Variants of a minibinder against a Reichenbachiella SiaC family protein

A tyrosine on one of the target's helices, cradled by aromatic, small and basic residues of the binder, was the most distinctive residue of this site. The target was the SiaC family regulatory phosphoprotein domain-containing protein from Reichenbachiella, and the binder was a minibinder of 81 residues. All structures were predicted, and every outcome came from comparing modelled interfaces rather than from measurement.

Target sequence: MSLAMDGIIAIPRNENLNTSIDQRRFRNYIIKATASTPFVALEMANRSLLIKGNSSPENPVEFYEKVDKLLAYYMAEGRNSLTVNFSLDYFNTGSARSLYVLMTQLKEHGENGMEVSVNWYYKINDEDMLLSGKNFSSYTQLDLKLIPTSPMKY

Starting binder sequence: SEPNLDRLPGAPPAERELAALVQAYDERGTPRSIIYRGAFAFLKLVHEFEKRHGRSFFDDPAALADILARARDVVEELLRQ

In the starting model, the binder's second helix lay across two helical stretches of the target, one bearing R97, Y100 and E108 and the other running from D128 to that tyrosine, Y139. The binder's first helix and N-terminal loop met the target around Y90, F91 and T93. Each design made one mutation in the parent sequence, meaning the best sequence up to that point.

The mutation F40M, in the binder's second helix, was predicted to be severely damaging. The phenylalanine had rested against target S132, N135, F136 and Y139, whereas with methionine the binder could not be placed reliably at all. A flexible thioether was probably a poor substitute for a flat ring among aromatic neighbours. The parent sequence kept F40.

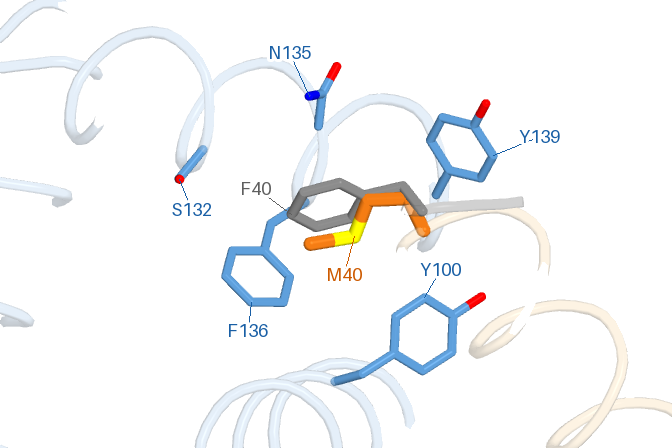
F40M is shown with the old side chain in gray, the new one in orange, and target Y100, S132, N135, F136 and Y139 in blue. In every panel, a dashed line is a polar contact in that particular model; the discussion ignores those that don't recur across predictions.

With D6R, in the binder's N-terminal loop, predicted affinity increased. The aspartate had formed a hydrogen bond to target Y90, while the arginine only grazed target T93. These contacts did not explain the gain, although removing a negative charge may have suited the loop or its surroundings. D6R was carried forward.

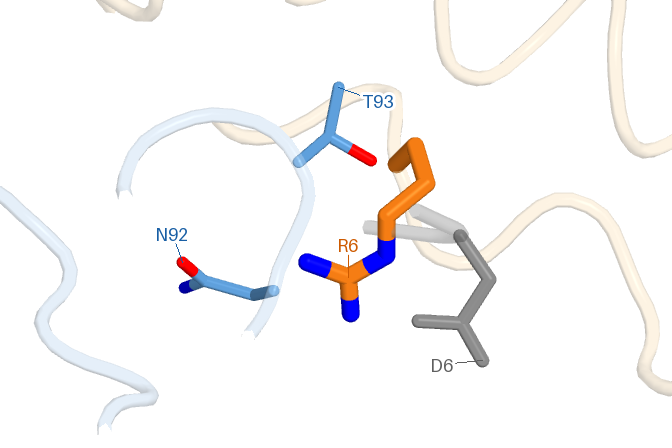
D6R is shown beside target N92 and T93, with the old binder laid onto the new pose.

F58D, in the loop after the binder's second helix, was predicted to stabilize the complex. The phenylalanine had made no lasting contact with the target, but the aspartate formed a salt bridge with target R97. The likely benefit was that a hydrophobic group with no partner on the target gave way to a charge that had one. F58D joined D6R in the parent sequence.

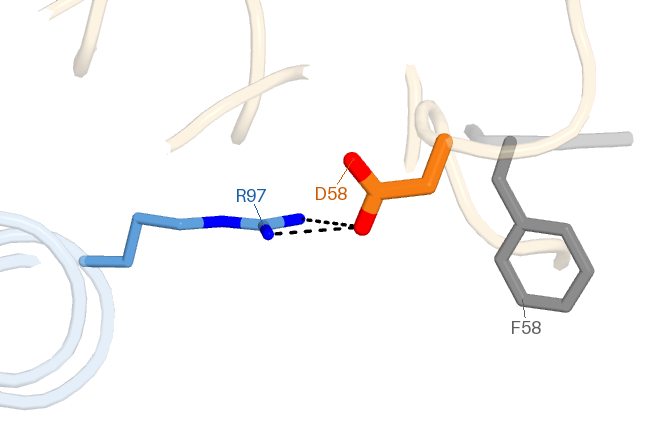
F58D is shown with target R97.

The modelled interface deteriorated with Y36K, in the binder's second helix. The tyrosine had lain against target D128 and L131 and formed a hydrogen bond to D128. Lysine still touched both, making a salt bridge with D128 and a hydrogen bond to target S132, but binder N4 lost touch with target D128 and binder L5 with target F91. The new polar bonds apparently could not make up for the ring, which may also have helped seat the N-terminal loop. The mutation was dropped.

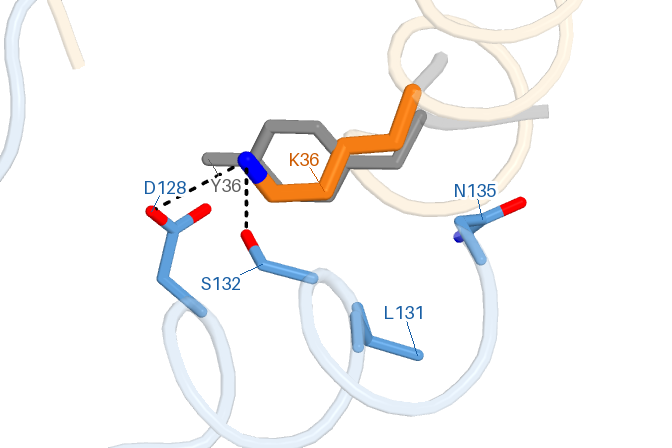
Y36K is shown among target D128, L131, S132 and N135.

K44M, further along the same binder helix, was predicted to be tolerated, with no clear gain or loss. Methionine leaned on target Y100 and Y139 just as lysine had, suggesting that these rings used the lysine's hydrocarbon stem more than its charge. Binder R37 picked up hydrogen bonds to target N135 and S138 and packing against Y139, to no net effect. The parent sequence stayed as it was.

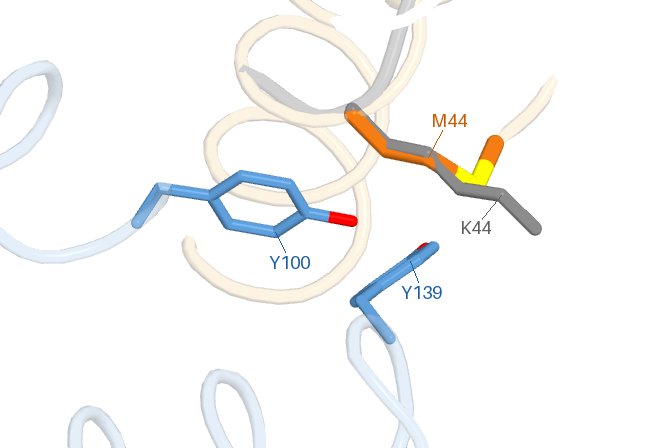
K44M is shown with target Y100 and Y139.

Predicted affinity decreased sharply with E15K, in the binder's first helix. In the parent sequence, the glutamate had nestled against target T93 and G94, with a backbone hydrogen bond to T93. The lysine design gave no trustworthy arrangement of the complex. Because E15 had paired with target R97 in the starting model, repulsion from that arginine was a plausible cause. E15 was retained.

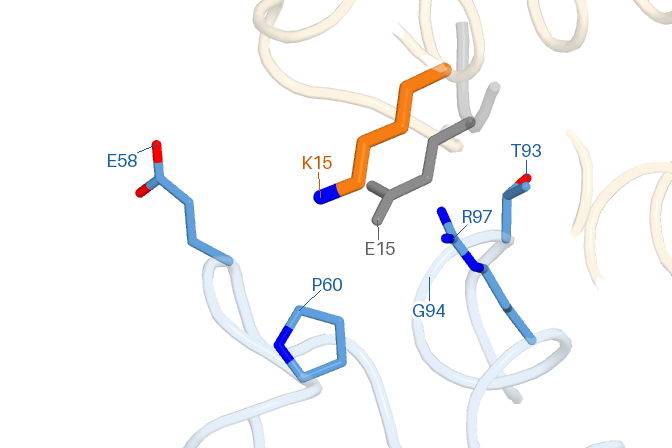
E15K is shown near target E58, P60, T93, G94 and R97.

Y36M, in the binder's second helix, was predicted to diminish binding. Methionine touched target S132 in place of the tyrosine's partners, D128 and L131, and the hydrogen bond to D128 disappeared. Binder N4 also let go of target D128, and binder L5 of target F91 and T93. Both a charged and a nonpolar replacement had now cost the loop contacts, supporting the inference that the rigid tyrosine helped organize this end of the interface. Y36 stayed.

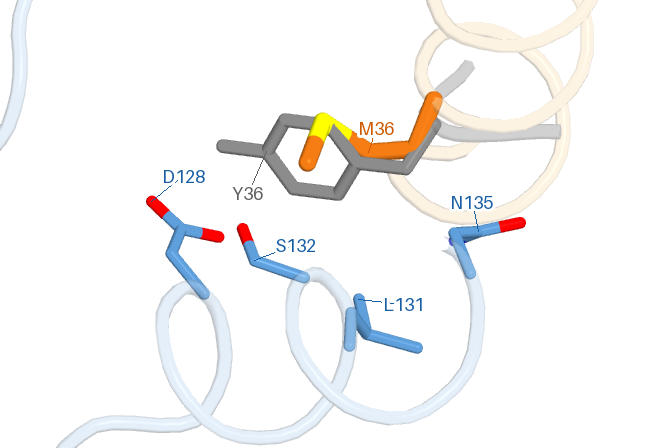
Y36M is shown with target D128, L131, S132 and N135.

With F57V, next to D58 in the binder's loop, the modelled interface improved. Both phenylalanine and valine made only glancing contact with target R97, so the contacts offered no explanation. A smaller, branched side chain may have changed how the loop settled around the neighbouring salt bridge. F57V was added to the parent sequence alongside D6R and F58D.

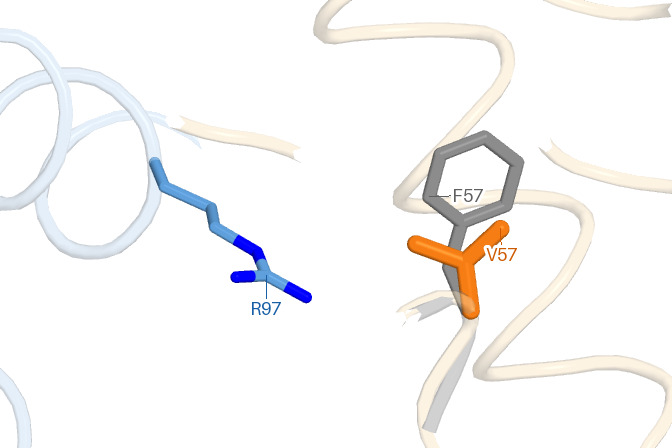
F57V is shown beside target R97.

R7A, in the binder's N-terminal loop, left predicted affinity about the same. Arginine and alanine each just brushed target T93, and elsewhere binder E15 gained a backbone hydrogen bond to that threonine. The long, charged side chain appeared to contribute little here. The mutation was not carried forward.

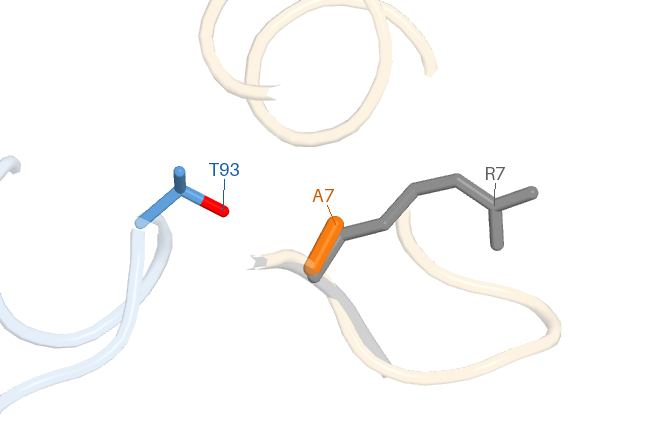
R7A is shown with target T93.

The modelled interface neither improved nor deteriorated appreciably with H47R, in the binder's second helix. Histidine had sat against target Y100 and T104. Arginine kept the contact with Y100, reached target V101 and formed a hydrogen bond to T104. Both side chains offer a flat polar group that can lie against a tyrosine, and the cost of ordering the more flexible arginine may have offset its new bond. H47 remained in the parent sequence.

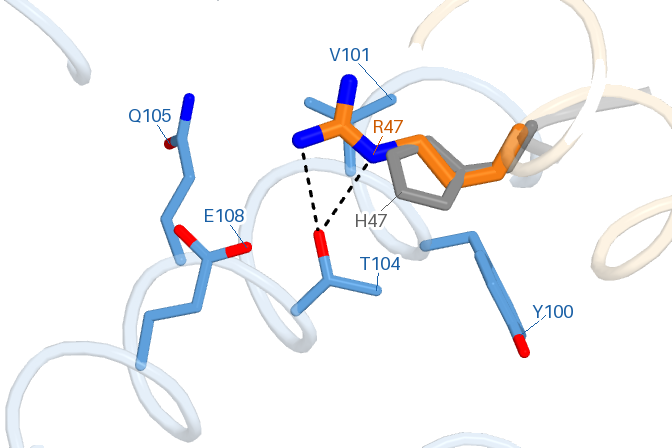
H47R is shown among target Y100, V101, T104, Q105 and E108.

R6Q, in the binder's N-terminal loop, was predicted to be tolerated but brought no advantage. In the model of the current parent sequence, R6 lay against target Y90, with a backbone hydrogen bond to it and a backbone-to-backbone bond with target T93. Glutamine kept only the bond to Y90. Since a neutral residue did about as well, the earlier gain at this position may have owed more to losing aspartate than to adding a positive charge. R6 was kept.

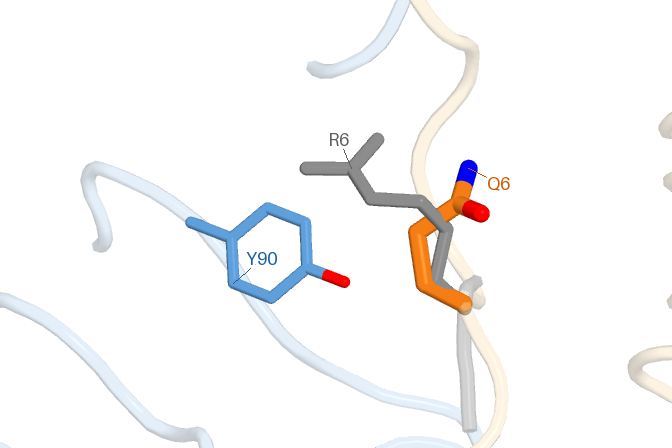
R6Q is shown beside target Y90.

L43V, in the middle of the binder's second helix, was predicted to destabilize the complex. Leucine had fitted against target A96, R97 and Y100, and the shorter valine no longer reached A96. Binder R37 gained contacts with target S138 and Y139, but binder N4 parted from target D128 and binder R6 lost its hydrogen bonds to target Y90 and T93. Valine probably underfilled this patch, and it is also less favorable in a helix than leucine. The design was set aside.

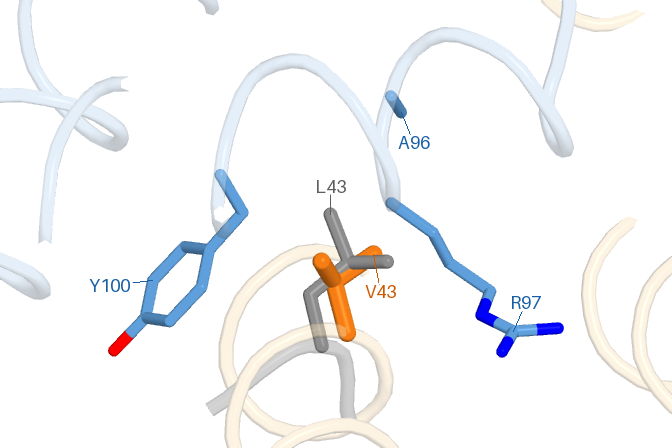
L43V is shown with target A96, R97 and Y100.

Predicted affinity hardly moved with V74E, in the binder's third helix. Valine had scarcely reached target Y139, whereas glutamate formed a hydrogen bond to it, and binder R37 gained one as well. Meanwhile binder R6 lost its hold on target Y90, and binder R32 its packing against target D128. Gains at one edge may have been cancelled by losses elsewhere. The parent sequence kept V74.

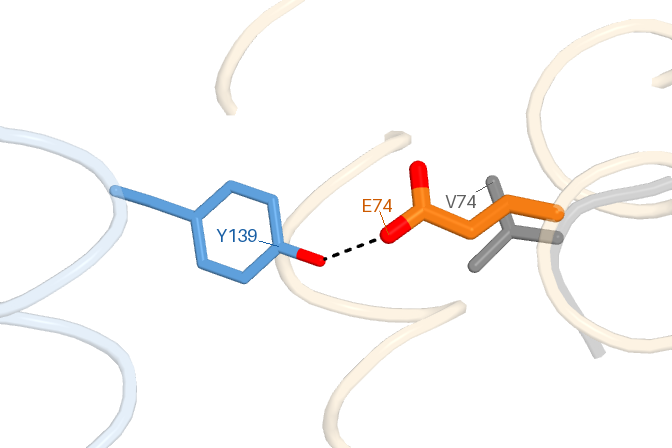
V74E is shown next to target Y139.

A19S, in the binder's first helix, was predicted to be neutral for binding. Like the alanine before it, serine lay at the fringe of target T93 with hardly any contact. Its hydroxyl found no bonding partner on the target, which fitted the lack of change. The mutation was not adopted.

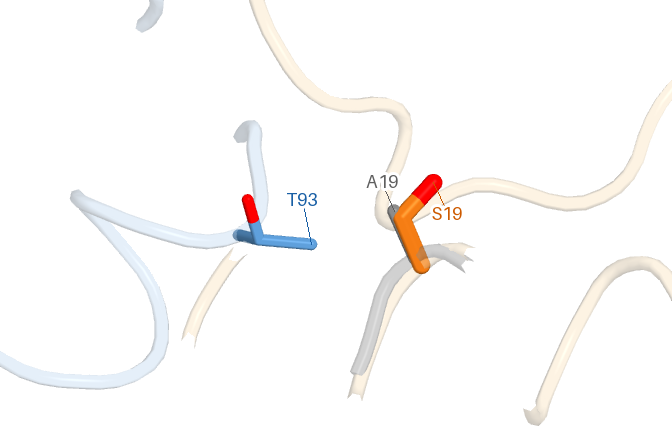
A19S is shown with target T93.

At the adjacent binder position, L18M was predicted to be tolerated, leaving the design level with the parent sequence. Leucine and methionine both pressed against target T93. This contact seemed to accept either shape of medium-sized hydrophobic side chain, and L18 was retained.

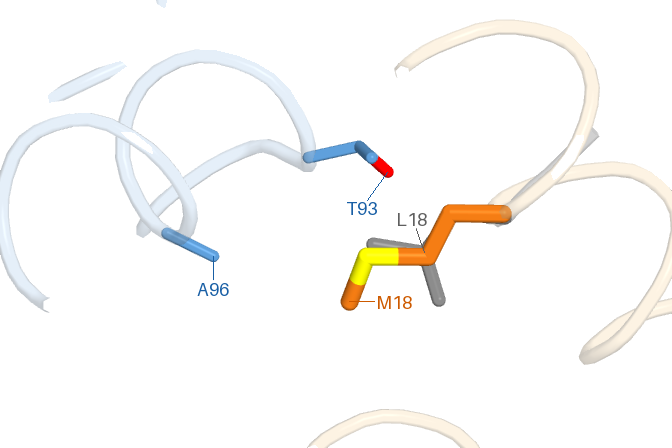
L18M is shown near target T93 and A96.

F40S, in the binder's second helix, was predicted to be damaging. Serine still touched target N135 and Y139 but lacked the phenylalanine's contacts with S132 and F136. Binder H47 gained a contact with target V101, while binder N4 lost its contact with target D128. The small polar residue probably left a gap. Yet the bulkier methionine had fared very poorly in an earlier parent sequence, so the ring's shape and aromatic character seemed to matter beyond size alone. F40 stayed.

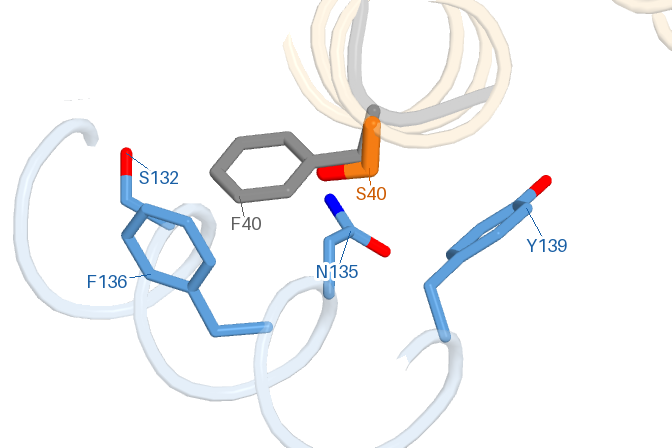
F40S is shown among target S132, N135, F136 and Y139.

The best design overall combined D6R, F57V and F58D. Its interface was modelled with confidence, and together the mutations were predicted to boost binding greatly over the starting sequence.

Final binder sequence: SEPNLRRLPGAPPAERELAALVQAYDERGTPRSIIYRGAFAFLKLVHEFEKRHGRSVDDDPAALADILARARDVVEELLRQ

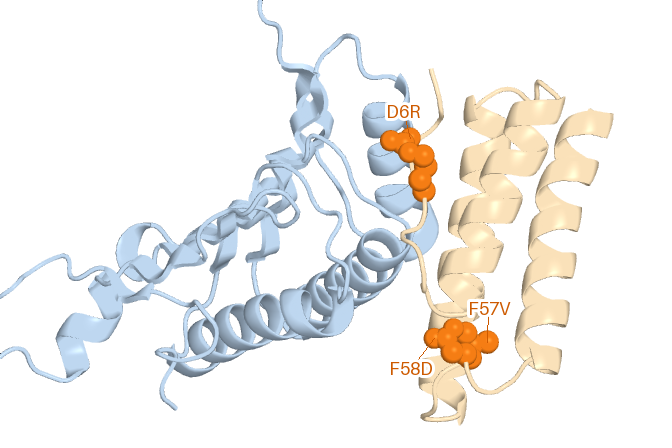
The whole final complex is shown with the target in pale blue, the binder in pale orange, and the side chains from D6R, F57V and F58D as orange spheres.

Against this target, the predictions favored a binder helix carrying large, well-fitted side chains. They preferred phenylalanine at binder position 40 against target S132, N135, F136 and Y139, tyrosine at 36 against target D128 and L131, and leucine at 43, long enough to reach target A96. Around that core they favored complementary charges, with an aspartate at binder position 58 joining binder E50 on target R97, and glutamate at binder position 15 beside target T93 and G94. Salt bridges from binder R32 to target D128 and from binder K51 to target E108 were present in the starting and final models, although these residues, like E50, were never varied.

In the binder's loops, the predictions preferred valine to phenylalanine at 57 and arginine to aspartate at 6, where glutamine served about as well as arginine. Binder positions 7, 18, 19, 44, 47 and 74 each accepted the one substitution tried, and added hydrogen bonds alone did not reliably raise predicted affinity. The predictions argued against replacing the rings at binder positions 36 and 40 with flexible or small side chains, shortening the leucine at 43, or reversing the charge at 15.